# Nanobody variants against an LpdD-like chaperone-like domain-containing protein

## The starting design and how it sat

The starting design was a 116-residue nanobody modelled against an LpdD-like chaperone-like domain-containing protein. All structures and binding outcomes described here came from computation, not experiment.

Target sequence, possibly one domain of the protein: MLFHIHIDTSLIGNDWVFLIRGGRAHIGAVVIAYAHGDKIHCKSLSVPGHREEQLATEMAIYAAHELKQTVTVIMGIHVDHATKQDIQEIIASVHHAMTQEIIRIKAG

Starting binder: QLQLVESGGGLVQAGGSLRLSCTASGSTTVDGWFRQGPGKEREFVAYIFTLSGPAYYADSVKGRFTISRDNAKNTLYLQMNSLKSEDTAVYYCAAIEITEDSYQVWGKGTRVTVSS

Predicted complex (target, then binder):
Amino acid sequence: MLFHIHIDTSLIGNDWVFLIRGGRAHIGAVVIAYAHGDKIHCKSLSVPGHREEQLATEMAIYAAHELKQTVTVIMGIHVDHATKQDIQEIIASVHHAMTQEIIRIKAG
Amino acid sequence: QLQLVESGGGLVQAGGSLRLSCTASGSTTVDGWFRQGPGKEREFVAYIFTLSGPAYYADSVKGRFTISRDNAKNTLYLQMNSLKSEDTAVYYCAAIEITEDSYQVWGKGTRVTVSS
């Protein structure tokens, strides 16, 4: 069963904000990714466990790399009694949704 | 501070293969390879996400190069097949450490020379 992930995308000037939510969503992690010199930097804050923070970080870096702009990801994904398989499906669904959003942005 | 050590570079004839390795001193979230050819700017080759798993490639290497990771060894690999003279470059490992305040770190580079 595909896990439903929703991404709301907004601009602040030339920079992007992605609100990524699924299940009984409330905010679990916030990550900003940006270029400084020839390096990518990230800063993160989290409320729930480690995996949501890492996934949010990966998505922020992904979008920042592809869009060549500062990116903020705000992520809230909660599924009651998630199994290890459910978590893997959620991770894949988030990546797929972000990929589709990046494709849409670049096309237009 | 995260440390990255590349190895595996060398001289190889066109059509040949090489495997590059990069060992990280800590846990990373995004790992990649970049390269800088003579007189050129550093360019993206490939990257892979530690958690989500997909790999991404520059068009110039797609189908010939494969990036992979051994999470137990904290080691990133780049398998380079069907090498061309245009692949001659210094290859740099890059990674971002898993911390609340993370930044991209570069390795020192390993030289690959493809002779025709």
């Amino acid at each position: 069963m595909l896990f439903h992930i929703h991404i709301d995308t907004s601009l602040i000037g030339n920079d992007w904000v992605f609100l990524i939510r699924g299940g009984r969503a409330h905010i679990g992690a916030v990550v900003i990714a940006y270029a400084h010199g020839d390096k990518i930097h990230c800063k993160s804050l989290s409320v729930p466990g480690h995996r949501e923070e890492q996934l949010a970080t990966e998505m922020a870096i992904y979008a920042a790399h592809e869009l060549k702009q500062t990116v903020t990801v705000i992520m809230g994904i909660h599924v009651d009694h998630a199994t290890k398989q459910d978590i893997q499906e959620i991770i894949a669904s988030v990546h797929h949704a972000m990929t589709q959003e990046i494709i849409r942005i670049k096309a237009g | 501070q995260l440390q990255l050590v590349e190895s595996g570079g060398g001289l190889v004839q066109a059509g040949g293969s090489l495997r590059l390795s990069c060992t990280a001193s800590g846990s990373t979230t995004v790992d990649g390879w970049f390269r800088q050819g003579p007189g050129k700017e550093r360019e993206f080759v490939a990257y892979i996400f530690t958690l989500s798993g997909p790999a991404y490639y520059a068009d110039s290497v797609k189908g010939r190069f494969t990036i992979s990771r051994d999470n137990a060894k904290n080691t990133l690999y780049l398998q380079m097949n069907s090498l061309k003279s245009e692949d001659t470059a210094v290859y740099y490992c890059a990674a971002i450490e898993i911390t609340e305040d993370s930044y991209q770190v570069w390795g020192k580079g390993t030289r690959v020379t493809v002779s025709s």

Residues are numbered sequentially along each chain, without an antibody numbering scheme.

The binder covered a strand edge and a helical face. Along the strand, binder Glu100, Ser102 and Gln104 paired backbone to backbone with target Ser44, Cys42 and Ile40. On the helices, binder residues 49 to 52 gathered around target Glu58, while binder Tyr47 and Tyr56 reached target Tyr62, His65, Glu66 and His95 between them. Binder Ile96 bridged the two surfaces, touching target Ile40 and Ile61.

Each variant was built on the running best, initially this design.

## The loop around target Glu58 and the strand edge

Computationally, the binder carrying S52D bound unfavorably compared with the starting design. Binder Ser52 had hydrogen-bonded to target Glu58 through both backbone and side chain, and rested against target His95. The variant could not be placed reliably, but aspartate plausibly replaced a hydrogen-bond donor with a repelling charge.

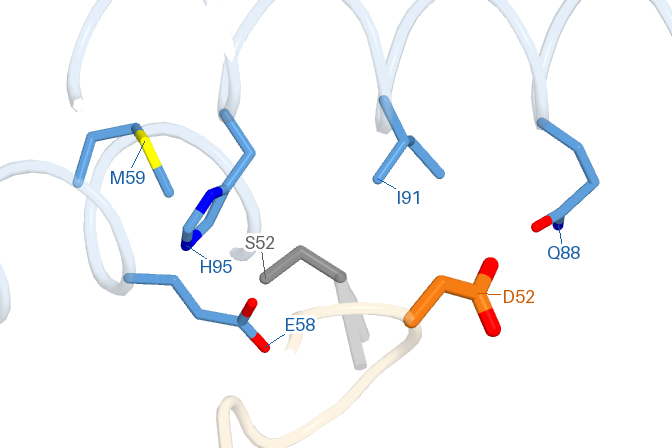
S52D laid onto the earlier pose, with the old side chain gray, the new one orange and target residues, including Glu58 and His95, blue. In every panel, a dashed line is a polar contact in that particular model; some don't hold up in repeat predictions, and the text doesn't count them.

The Y103E variant was predicted to bind the target better, and became the running best. Binder Tyr103 had lain against target His41. Glutamate kept that contact and added a salt bridge to target Lys39, a likely source of the gain. Elsewhere, binder Trp106 gained a hydrogen bond to target Asp38, and binder Glu100 came close to the like-charged target Glu53.

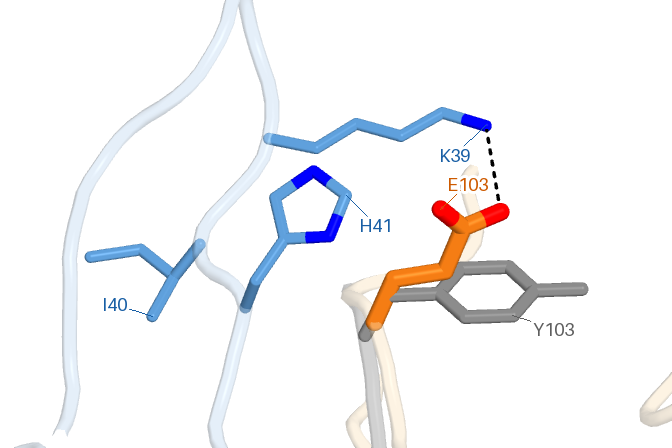
Y103E beside target Lys39, Ile40 and His41.

The S102T variant, set against the running best, was a weaker predicted binder. Both residues made the same backbone hydrogen bond with target Cys42, but packing was lost between binder Gln104 and target Ile40, and between binder Tyr56 and target His95. The branched threonine may have shifted how the binder sat.

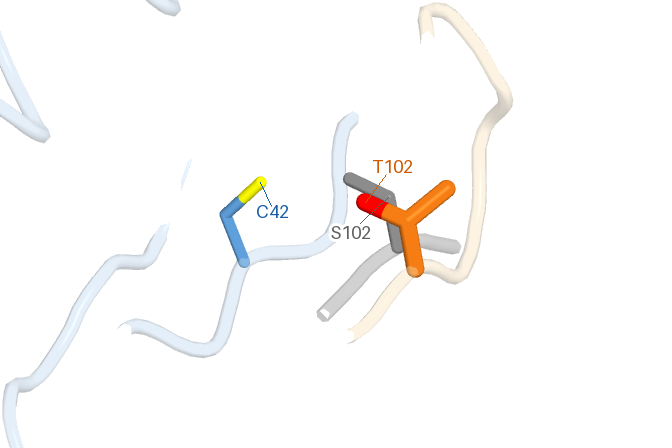
S102T beside target Cys42.

## The helical face and the neighboring strand

The T29Y/L51K variant bound less tightly than the running best in the model. Binder Tyr29 settled against target Gln54, Thr57 and Ile61, which threonine had only grazed. Binder Lys51, however, kept only target Gln54, giving up leucine's packing with target Leu55 and Ile91 and its backbone hydrogen bond to target Glu58. A charge probably suited that nonpolar patch poorly, although the mutations were not separated.

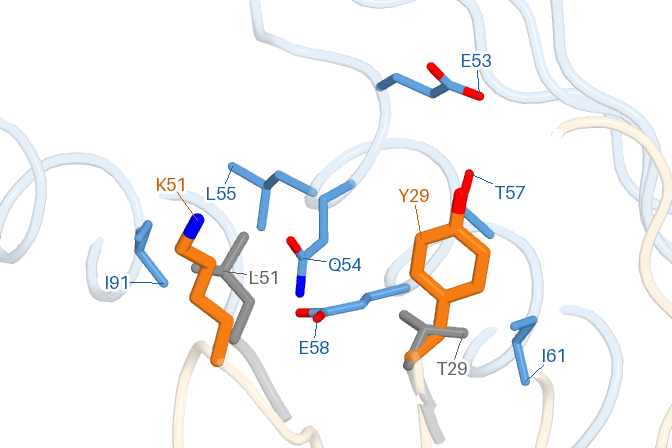
T29Y/L51K with target residues including Gln54, Leu55, Thr57, Ile61 and Ile91.

In the modelled complex, the E103D variant bound less favorably than the running best. Aspartate stayed against target His41 and hydrogen-bonded to it, but the salt bridge to target Lys39 disappeared. With one methylene fewer, the side chain probably could not reach the lysine.

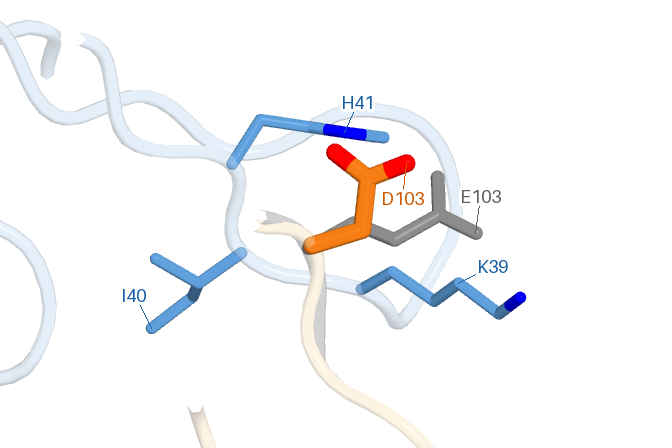
E103D beside target Lys39, Ile40 and His41.

Given V30L, the variant was expected to fall short of the running best in binding. Binder Val30 had fitted against target Ile61, whereas the larger leucine hardly met it. Binder Phe44 and Trp106 also lost contact with target His65 and Asp38, respectively, suggesting that the extra bulk disturbed the wider fit.

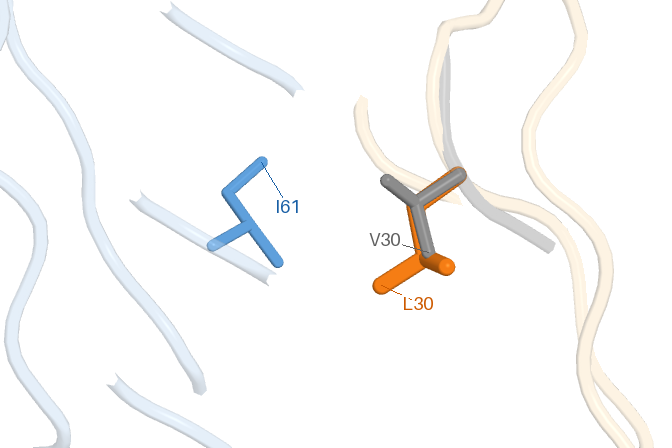
V30L beside target Ile61.

Computationally, the binder carrying L51I/P54N compared unfavorably with the running best. Binder Ile51 lost leucine's contact with target Leu55, while binder Asn54 kept proline's packing with target His95 and added a hydrogen bond. Binder Tyr47, Ser52 and Tyr56 lost hydrogen bonds to target Glu66, Glu58 and Tyr62, respectively. Either mutation could have unsettled the loop.

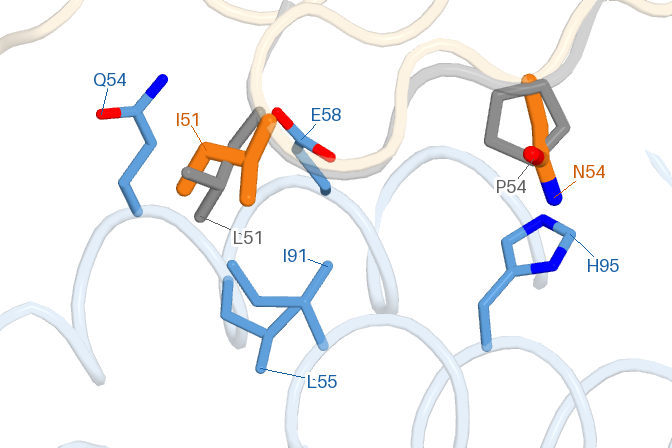
L51I/P54N with target Gln54, Leu55, Glu58, Ile91 and His95.

The F49Y variant was predicted to bind far worse than the running best. Binder Phe49 had nestled among target Glu58, Ile61 and Tyr62, and no dependable arrangement emerged with tyrosine. The added hydroxyl may have been costly to bury there without a good partner.

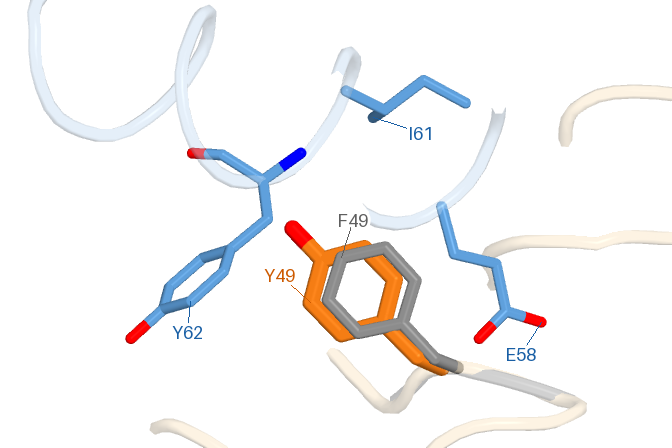
F49Y among target Glu58, Ile61 and Tyr62.

## Backbone pairing along the strand

The S102N variant, set against the running best, was an equivalent predicted binder and was not carried forward. Asparagine traded serine's backbone pairing with target Cys42 for packing against that residue and a hydrogen bond to target Ser44. Contacts elsewhere were both gained and lost, and the changes apparently balanced.

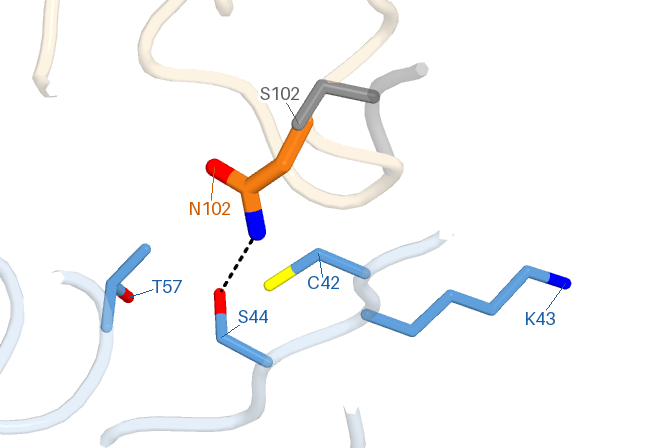
S102N with target Cys42, Lys43, Ser44 and Thr57.

The E100D/Q104H variant was computed to bind less tightly than the running best. Binder Asp100 lost the backbone pairing with target Ser44 and only skimmed the strand. Binder His104 still lay against target Lys39 and Ile40, and hydrogen-bonded to the target backbone at Asp38 and Ile40, but lacked glutamine's backbone-to-backbone bond. Loosening at either end of the paired strand could explain the result.

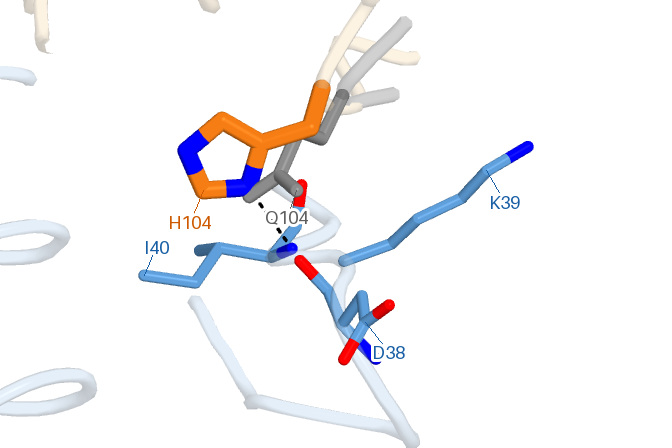
Q104H beside target Asp38, Lys39 and Ile40.

## Aromatic contacts near target Tyr62 and His65

In the modelled complex, the Y47A/F49Y variant bound far less favorably than the running best. Binder Tyr47 had leaned on target His65 and hydrogen-bonded to target Glu66, while alanine made no lasting contact. Binder Tyr49 here touched the same residues as phenylalanine. Because F49Y alone had already fared very poorly, the drop could not be assigned to alanine.

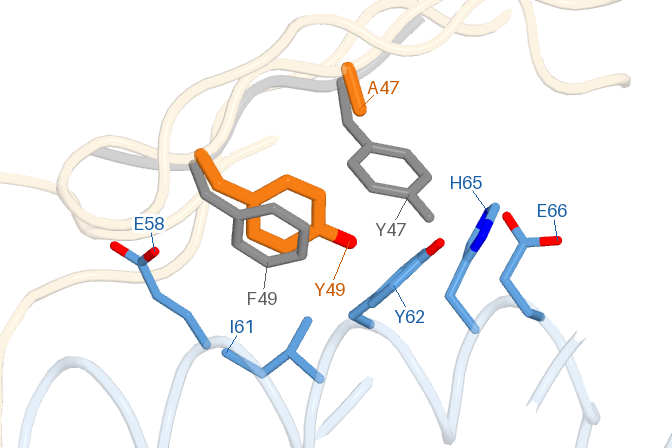
Y47A/F49Y with target Glu58, Ile61, Tyr62, His65 and Glu66.

Given Y47F, the variant was expected to fall short of the running best. The ring still met target His65, but the hydrogen bond to target Glu66 was gone. A hydroxyl therefore seemed useful at binder position 47, where it had a partner, in contrast to position 49.

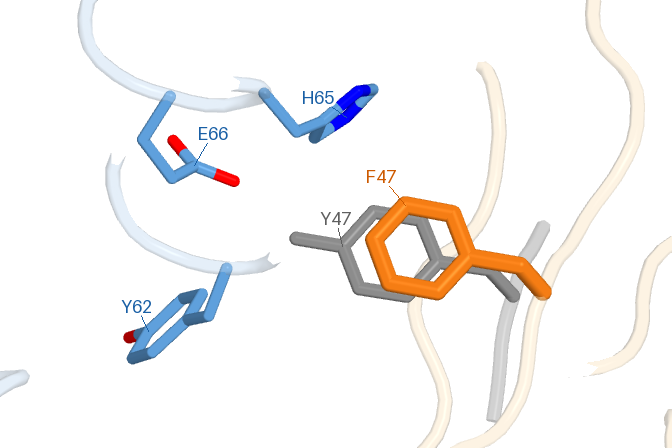
Y47F beside target Tyr62, His65 and Glu66.

## Where helix and strand meet

Computationally, the binder carrying T29Y/E100S bound favorably compared with the running best, and both mutations were carried forward. Binder Tyr29 spread across target Gln54, Thr57, Glu58 and Ile61, which threonine had scarcely reached. Binder Ser100 preserved the backbone pairing with target Ser44 while removing a negative charge near target Glu53. Fuller packing, reduced repulsion or both may have helped.

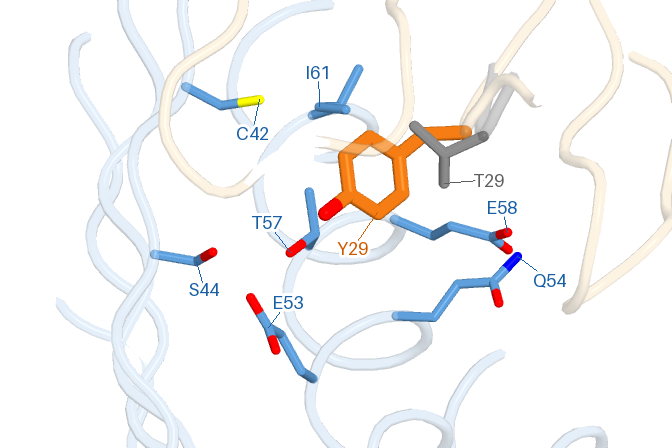
T29Y with target residues including Glu53, Gln54, Thr57, Glu58 and Ile61.

The I98Q variant was predicted to bind the target better, and became the running best. Binder Ile98 had only brushed target Gln54, whereas glutamine lay against it and formed a hydrogen bond. A longer, polar side chain probably matched this amide better, despite some contacts lost elsewhere.

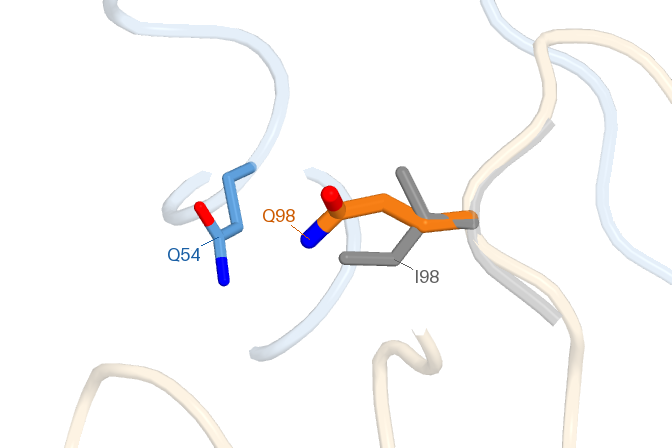
I98Q beside target Gln54.

The I96E variant, set against the running best, was a weaker predicted binder. Glutamate touched target Ile40 and Ile61 as isoleucine had, but binder Tyr29 lost its packing with target Cys42 and Ile61. Placing a carboxylate between nonpolar side chains probably cost more than was returned by a new salt bridge between binder Arg42 and target Asp38.

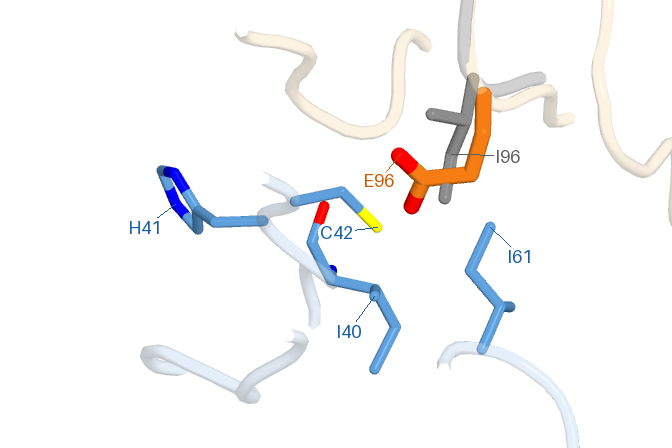
I96E with target Ile40, His41, Cys42 and Ile61.

The Y29K variant bound far less tightly than the running best in the model. Binder Tyr29 had by then covered target Cys42, Glu53, Gln54, Thr57 and Ile61, with a hydrogen bond to Glu53. Lysine lost both target Glu53 and Gln54, forming no salt bridge despite the nearby acid. The broad ring apparently filled this surface as a flexible chain could not.

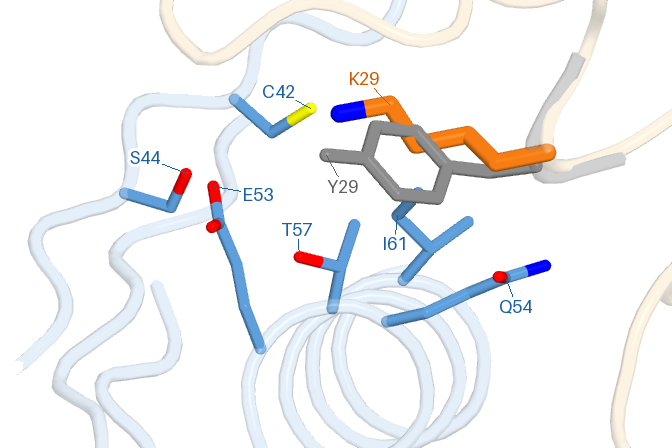
Y29K with target residues including Cys42, Glu53, Gln54, Thr57 and Ile61.

## The strand at target Lys39 and His41

In the modelled complex, the E103Y variant bound about as favorably as the running best, which kept its glutamate. Restoring tyrosine preserved packing with target His41 but removed a hydrogen bond to it and the salt bridge to target Lys39. Glutamate's earlier advantage thus seemed to depend on the rest of the binder, for reasons the contacts did not reveal.

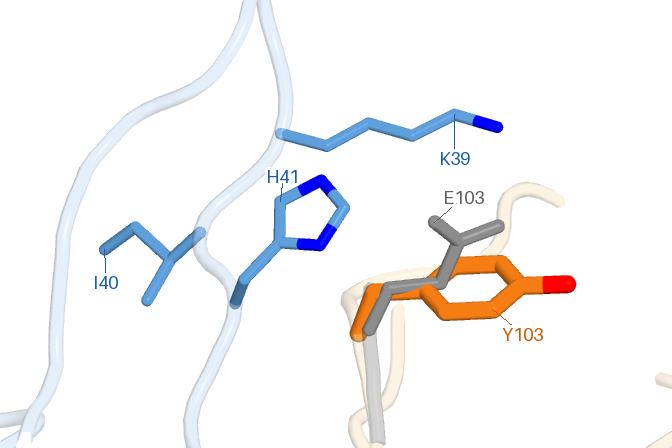
E103Y beside target Lys39, Ile40 and His41.

## The whole interface

The best design overall carried T29Y/I98Q/E100S/Y103E. Its interface was modelled with confidence, and it was predicted to bind far better than the start.

Final binder: QLQLVESGGGLVQAGGSLRLSCTASGSTYVDGWFRQGPGKEREFVAYIFTLSGPAYYADSVKGRFTISRDNAKNTLYLQMNSLKSEDTAVYYCAAIEQTSDSEQVWGKGTRVTVSS

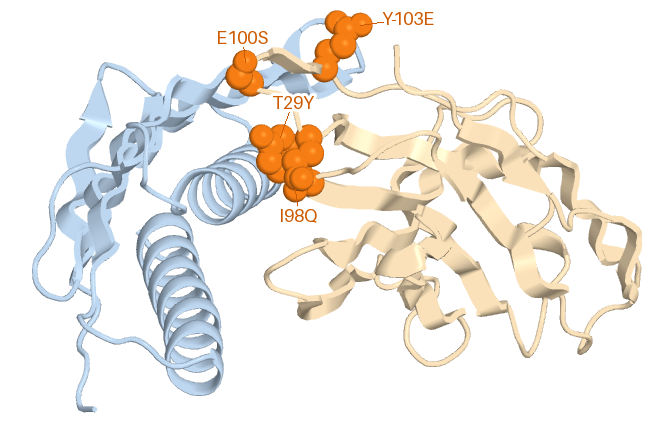
The whole final complex, with the target pale blue, the binder pale orange and side chains that differ from the start as orange spheres.

On the helical face, the predictions favored specific binder aromatics: tyrosine at 29 for broad coverage, tyrosine at 47 to reach target Glu66, and phenylalanine at 49. They also favored nonpolar binder Val30, Leu51 and Ile96, a small hydrogen-bond donor at 52 facing target Glu58, and glutamine at 98 facing target Gln54.

Along the strand, they favored keeping backbone pairing through binder positions 100 and 104, held by serine and glutamine in the best design. Serine or asparagine served at 102, and glutamate or, in the final setting, tyrosine at 103.

The predictions argued against acids at binder positions 52 and 96, lysine at 29, a hydroxyl on the ring at 49, extra bulk at 30, threonine at 102 and the shorter acid at 103. Replacing binder Leu51 also looked unfavorable, although it was only tried alongside other mutations.